# Substitutions in a minibinder against fungal prefoldin subunit 2

The target was prefoldin subunit 2 from fungi.

Target sequence: MSSAATQKPAQAAGQKRQLSEQEAAQLYQSRRSELQGIASKIGELEGEADEHKLVIDTLTEASKADPDRKCFRLIGGVLVERTVKEVLPALQTNLEGLKQILETLLKQYKQKESELQDFQREYAN

Starting minibinder: MTVAEMKKIVEEEMKKVEDDPEAKKALEKLLEVLKKREKRGGSDEELSPRSIQLMMTLILAIAAARKRQ

Folding the sequences together gives this model.
């Protein structure tokens, strides 16, 4: 068993060489797939944020004239009559949540993109 | 409900409010949002239940405002 100690340097060098080649290819592909997924999710959530902004802005103006103005919510596939005053806080909370998720995804995208660029440099030697 | 079907509903509502610039402007903005969705996923893509709820909420609020005048 202690004779394996004199072979550790050669095994370590061979292990590192094999690891970087095969793992590099797998890691690169995995990171590219992840970036594509994040970009797709960002676009989807930007669309929902735009929809929320439009409705919130319009209902906010309507509520200045009539705070008890009626509107509807979809609950379990049924439109339920509510007041604008009841609906606005929920929509504003949803929009803020969307904005925070978007901010996190954008930071993750930029960071993973930078890491992939650094990885490419190391892989090319 | 598809993006195309919602666009049709919005366009029909715009005809009902052609004499109300504020209502018309709001519906034009909704149509712009729908066109942006169409570019992303096509006119036959289905809208999520949440998107339908938001858009119908806006359309019905505009309709209620006109009745009170």

All structures and outcomes below came from computational prediction, and none was checked by experiment.

## Along the target's acidic helix

Round 1 made R40K, S51A and M55L, and the predicted change in binding was a large decrease. In the starting binder, Arg40 had grazed target Gly43 and Gly47, Ser51 had hydrogen-bonded to target Glu51, and Met55 had rested against the same glutamate. Alanine has no hydroxyl for that bond, a possible cause, but the variant could not be placed reliably and no single substitution could be blamed.

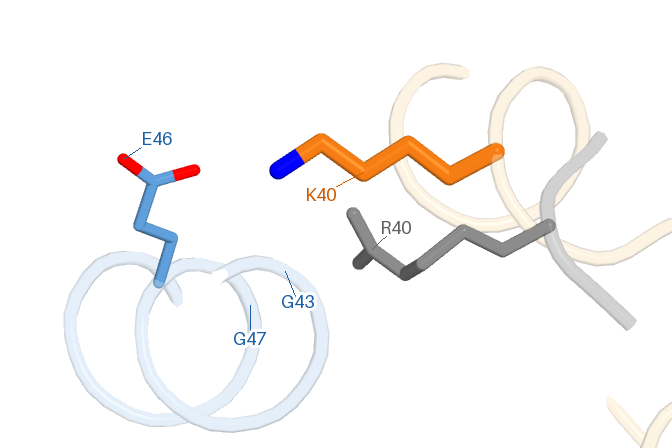
R40K beside target Gly43, Glu46 and Gly47, with the old side chain gray, the new one orange and target residues blue. These views use one predicted model apiece and draw its polar contacts as dashes; only those that persist from model to model count as bonds in the text.

Round 2 combined K29G, S48D and Q53V, which severely compromised predicted affinity. Binder Lys29 had lain against target Leu54, Ser48 near target Glu48, and Gln53 against target Arg73 and Leu74. Glycine can destabilize a helix, and aspartate may have been repelled by Glu48, but without a trustworthy model of the complex these remained guesses.

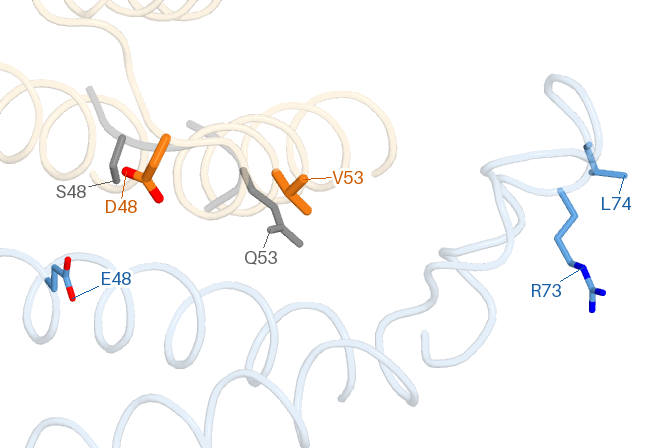
Q53V and S48D with target Glu48, Arg73 and Leu74.

With K29F, L54K and A65G in round 3, the binder was expected to grip far more loosely than the starting design. Lys29 again lost its native side chain, while binder Leu54 had nestled against target Glu51 and His52, and Ala65 had brushed target Arg69. No dependable binding arrangement emerged. Burying a lysine at position 54 may have been costly even near acidic residues. The starting sequence remained the working design.

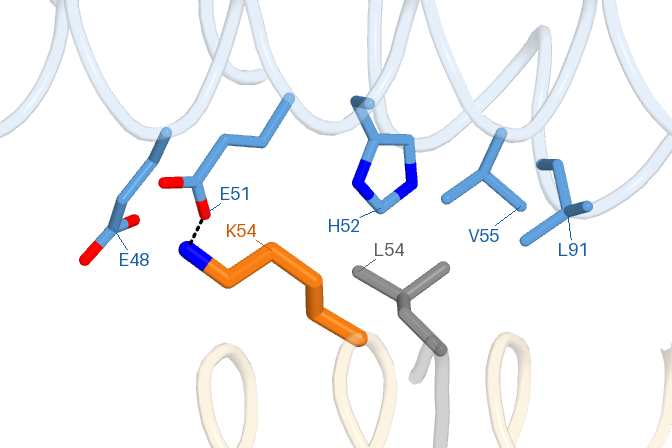
L54K among target Glu48, Glu51, His52, Val55 and Leu91.

## The patches around target Leu59 and His52

According to the prediction, the A61F variant of round 4 bound far better than the working design. Ala61, on the binder's third helix, had only just reached target Leu59 and Arg69. Phenylalanine packed against both, and also against target Ala62, Cys71 and Val84. The ring apparently filled a largely nonpolar hollow between the target's helices and strand, which a methyl group had left empty. Elsewhere, binder Arg50 gained a salt bridge to target Glu48, and binder Arg68 came near the like-charged target Arg69. A61F was carried forward.

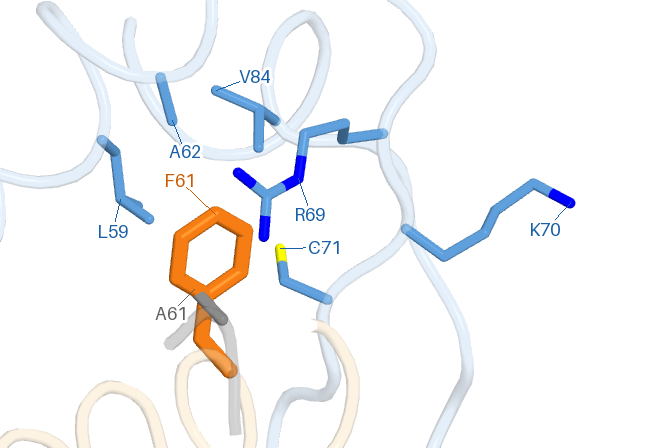
A61F among target Leu59, Ala62, Arg69, Lys70, Cys71 and Val84.

Round 5 introduced R50L and L54V, and the result was a predicted improvement in binding. At binder position 50, leucine exchanged the salt bridge to target Glu48 for packing on target His52. Val54 kept the leucine's contacts with target His52 and Val55. Binder Ser48 now hydrogen-bonded to target Glu48, while binder Arg37 and Leu58 settled against target Gly47 and Val55, respectively. Compact nonpolar side chains may have let the helices sit closer. Both substitutions joined the working design, their separate contributions unknown.

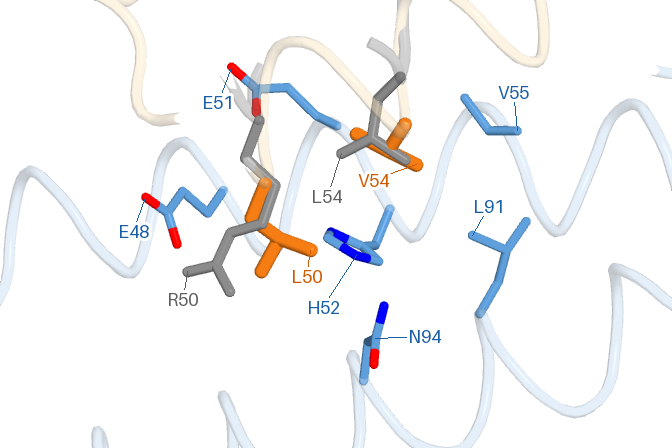
L54V and R50L with target Glu48, Glu51, His52, Val55, Leu91 and Asn94.

## The binder's second and third helices

For A26M in round 6, the computed change in binding was essentially nil. Ala26, on the binder's second helix, had skimmed target Leu54 and Thr58, and methionine made firmer contact with Thr58. Extra nonpolar bulk seemed to be worth little here, perhaps because the site lay at the interface's edge. It was not kept.

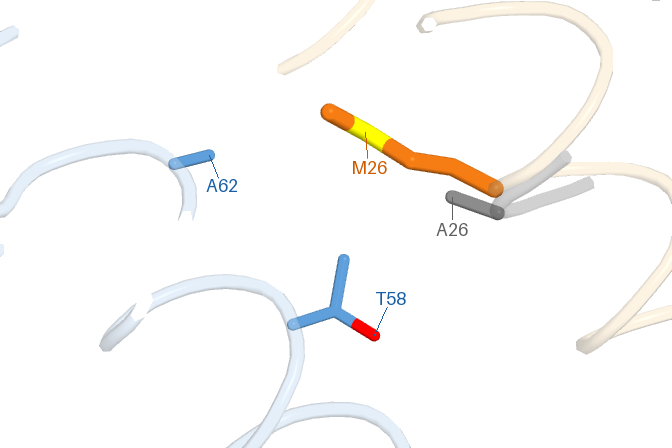
A26M near target Thr58 and Ala62.

Round 7 paired Q53S with M55Y, which sharply reduced predicted affinity. Binder Gln53 had been in marginal contact with target Arg73 and Leu74, whereas serine packed on Leu74 and hydrogen-bonded to its backbone. Tyr55 preserved the methionine's packing on target Glu51 and added a hydrogen bond to it. Binder Arg37 lost contact with target Gly47. The bulky ring might have disturbed the fit, but the contacts did not explain so large a decline, and the pair was dropped.

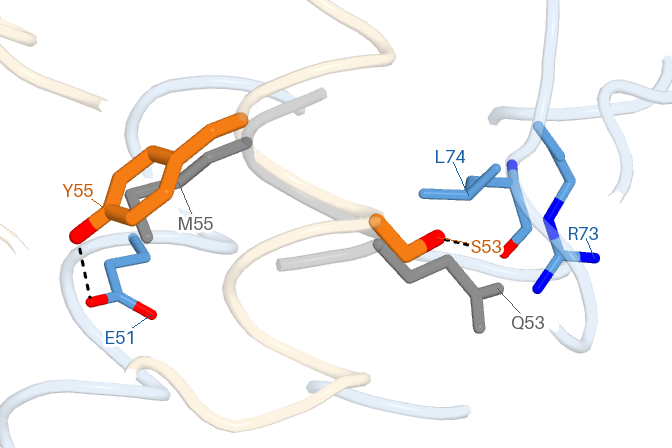
Q53S and M55Y with target Glu51, Arg73 and Leu74.

Once A26K, V33I and M55I were made in round 8, the binder was predicted to grip more tightly than the working design. Lys26 lay against target Thr58 and formed a salt bridge with target Glu61, beyond an alanine's reach. Ile33 retained the valine's contacts with target Asp50 and Glu51 and extended to target Leu54. Ile55 rested on target Glu51, as methionine had.

Binder Phe61 also picked up target Thr58, although binder Lys36 lost its salt bridge to target Asp50, and binder Thr57 its hydrogen bond to the backbone of target Phe72. Fuller packing and a complementary charge plausibly outweighed those losses. All three substitutions were carried forward, with none individually credited.

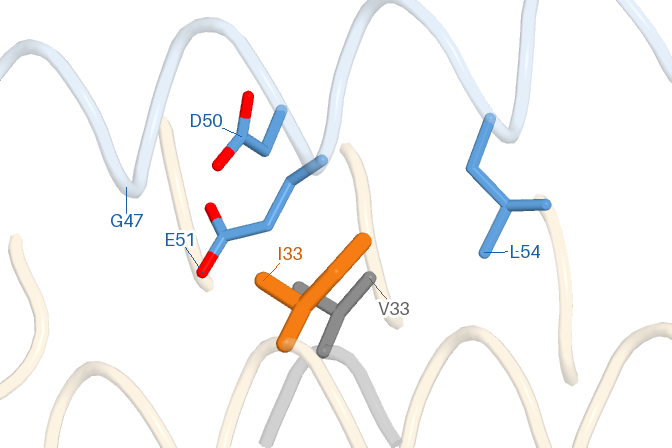
V33I beside target Gly47, Asp50, Glu51 and Leu54.

## Target Arg73 and the middle of the helix

The round 9 variant, with K35E and Q53E, was predicted to bind no differently from the working design. Binder position 35 had no lasting target contact with either charge. Gln53, which by then hydrogen-bonded to the backbone of target Leu74, gave way to a glutamate that formed a salt bridge with target Arg73. Binder Lys26 traded its bridge to target Glu61 for a hydrogen bond to target Thr58. These polar exchanges apparently balanced, and neither substitution was retained.

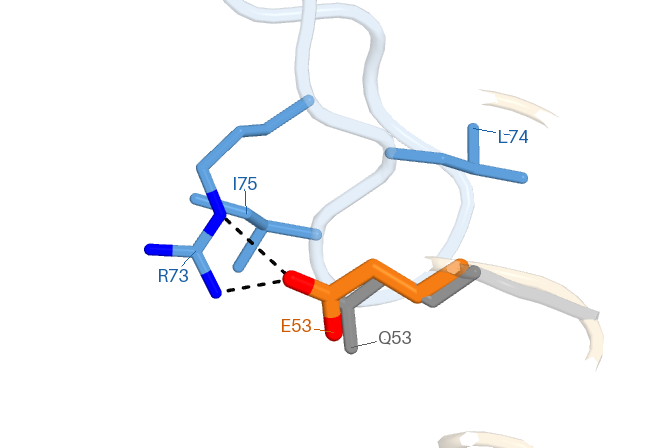
Q53E near target Arg73, Leu74 and Ile75.

Round 10 introduced S51T alone and brought a decline in predicted binding. Binder Ser51 had hydrogen-bonded to target Glu51, but threonine only grazed that residue and target Glu48. Three other contacts vanished: binder Arg37 with target Gly47, Ser48 with target Glu48, and Leu50 with target His52. Since threonine still has a hydroxyl, its extra methyl group probably crowded a close-fitting spot. Serine stayed.

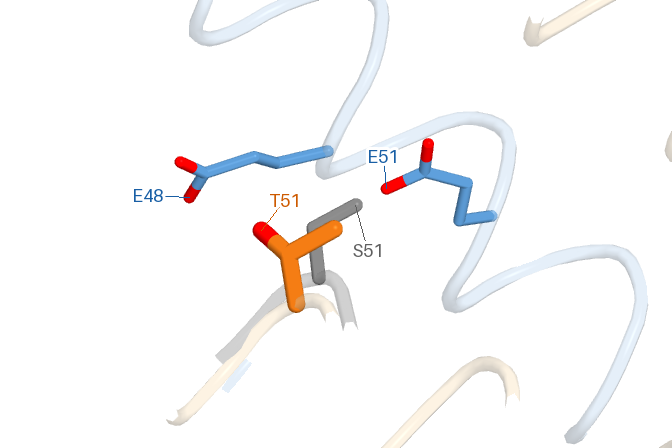
S51T beside target Glu48 and Glu51.

For L47A and L58H in round 11, the predicted change in binding was a decrease. Leu47, in a binder loop, had lightly touched target Glu51, and alanine made no persistent contact. Binder His58 kept the leucine's packing on target Leu54, Val55 and Thr58 and added a hydrogen bond to Thr58. Binder Thr57 regained its bond to the backbone of target Phe72, but binder Leu60 lost its packing on that residue. A polar ring may have suited this mostly nonpolar surface poorly, though L47A could also have contributed. Both were discarded.

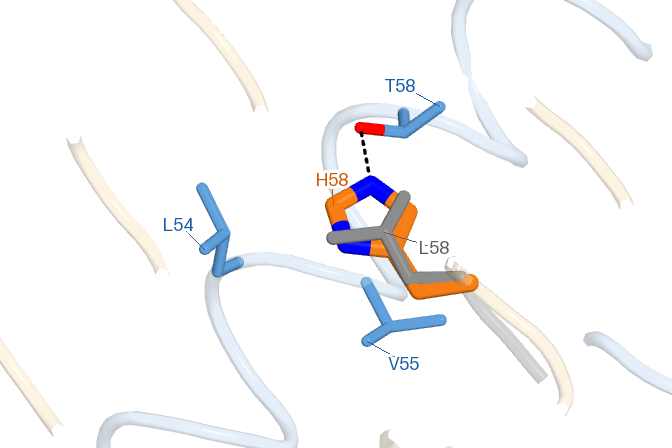
L58H against target Leu54, Val55 and Thr58.

## The binder loop facing target Glu44

Round 12 made D20A and E45H, which left predicted affinity about where it was. Binder position 20 made no consistent target contact before or after. Binder Glu45 had sat near the like-charged target Glu44, and histidine instead packed on it and formed a hydrogen bond. Binder Lys36 and Arg37 gained salt bridges to target Asp50 and Glu44, respectively. These attractive-looking contacts may have been too exposed to water to matter, and the working design stood.

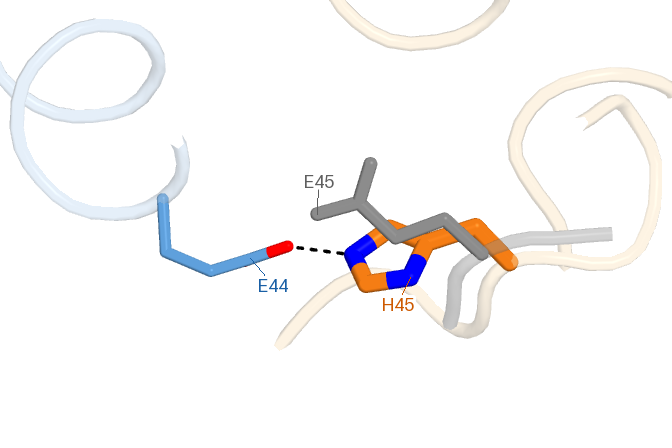
E45H next to target Glu44.

With K26M, E45K and V54A in round 13, the binder's modelled grip was looser than that of the working design. Met26 stayed on target Thr58 but could not bridge to target Glu61, while Lys45 turned the repulsion from target Glu44 into a salt bridge. Binder Val54 had packed on target Glu51, His52 and Val55, whereas alanine reached only His52. Binder Arg37 and Thr57 gained packing on target Glu51 and Val55, respectively, and Phe61 lost target Thr58.

Because the Lys26 bridge had disappeared without net cost in round 9, the shrunken side chain at binder position 54 was the likelier cause, though this was not isolated. The set was rejected.

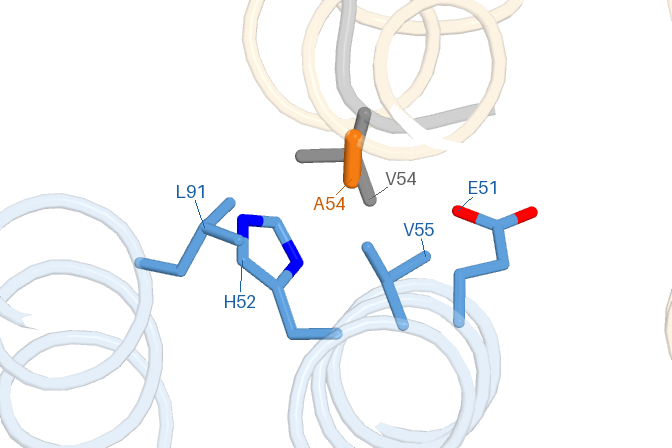
V54A among target Glu51, His52, Val55 and Leu91.

## The target's strand and the helix opposite Arg37

According to the prediction, the T57I and A65M variant of round 14 bound about as well as the working design. Binder Thr57 had loosely bordered target Val55, Leu59, Cys71, Phe72 and Arg73, and isoleucine packed against Val55 and Arg73. Met65, like alanine, scarcely met target Arg69. Binder Lys26 gained a hydrogen bond to target Thr58, but binder Leu58 lost target Val55 and Phe61 lost target Val84. Packing seemed to have been redistributed without a net gain, and neither substitution was adopted.

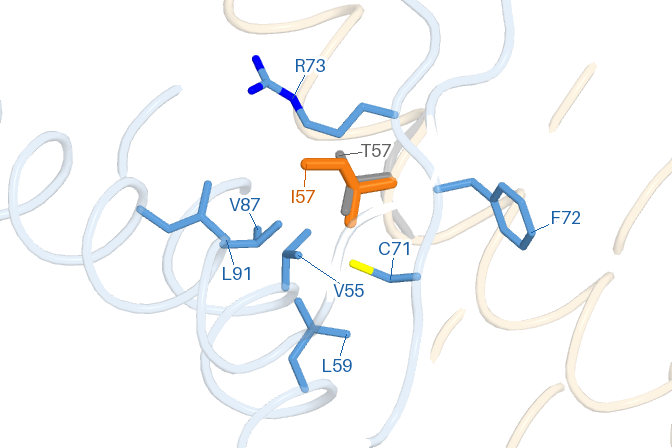
T57I with target Val55, Leu59, Cys71, Phe72 and Arg73.

Round 15 introduced I33R and R37N, giving a decline in predicted binding. Binder Ile33 had covered target Asp50, Glu51 and Leu54. Arginine lay against Gly47 and Asp50 instead, with no salt bridge despite the acidic surroundings. Binder Arg37 had packed on target Gly47 and bridged to target Glu51, and the shorter, neutral asparagine held neither contact. Either loss could have accounted for the result, and both original residues stayed.

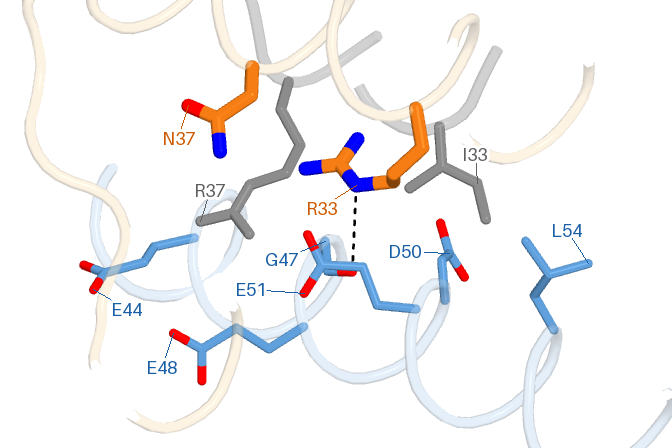
I33R and R37N with target Glu44, Gly47, Glu48, Asp50, Glu51 and Leu54.

For E13L, Q53E and R66Y in round 16, the computed change in binding was negligible. Binder positions 13 and 66 made no sustained target contact in either form. Glu53 again replaced the hydrogen bond to the backbone of target Leu74 with a salt bridge to target Arg73, this time also packing on Leu74. Binder Lys26 and Thr57 gained hydrogen bonds to target Thr58 and the Phe72 backbone, respectively, while Phe61 lost target Val84. As in round 9, glutamate seemed an even trade for glutamine, and nothing was carried forward.

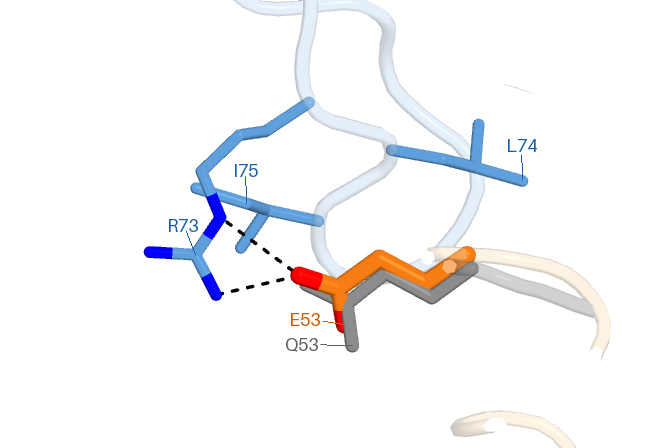
Q53E with target Arg73, Leu74 and Ile75.

## The interface as a whole

The best design was that of round 8, carrying A26K, V33I, R50L, L54V, M55I and A61F. It had a confidently modelled interface and was predicted to bind far better than the starting minibinder.

Final sequence: MTVAEMKKIVEEEMKKVEDDPEAKKKLEKLLEILKKREKRGGSDEELSPLSIQVIMTLILFIAAARKRQ

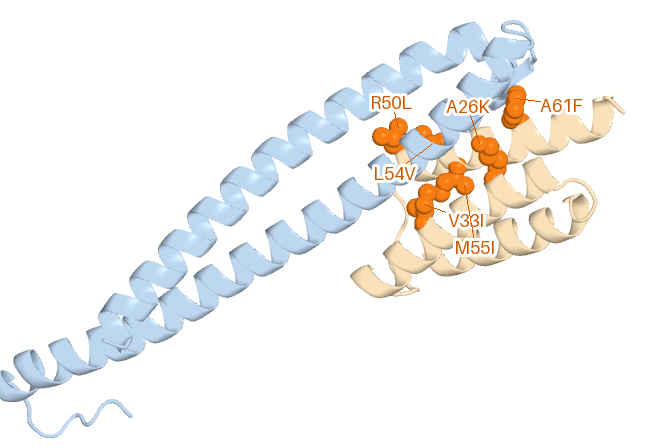
The final complex, with the target pale blue, the binder pale orange and the side chains that differ from the start as orange spheres.

The predictions most clearly favored a large aromatic side chain at binder position 61, in the hollow around target Leu59, Ala62, Cys71 and Val84, and a small serine at 51, hydrogen-bonded to target Glu51. Both preferences were supported by single substitutions.

Grouped substitutions favored aliphatic residues along the target helix: binder Leu50 and Val54 at target His52, Leu58 over target Leu54, Val55 and Thr58, and Ile33 and Ile55 at target Glu51. The favored design also paired binder Arg37 with target Glu51, Arg40 with target Glu46, and Lys26 with target Glu61, although that last bridge appeared dispensable. Along the target's strand, binder Leu60 covered Phe72, and position 53 accepted glutamine or glutamate.

The predictions argued against threonine at binder position 51 and, less directly, against lysine or alanine at 54, tyrosine at 55, histidine at 58, and replacing Ile33 and Arg37 together. Added hydrogen bonds and salt bridges were no guarantee of better predicted binding, which tended to favor a snug fit in the middle of the interface.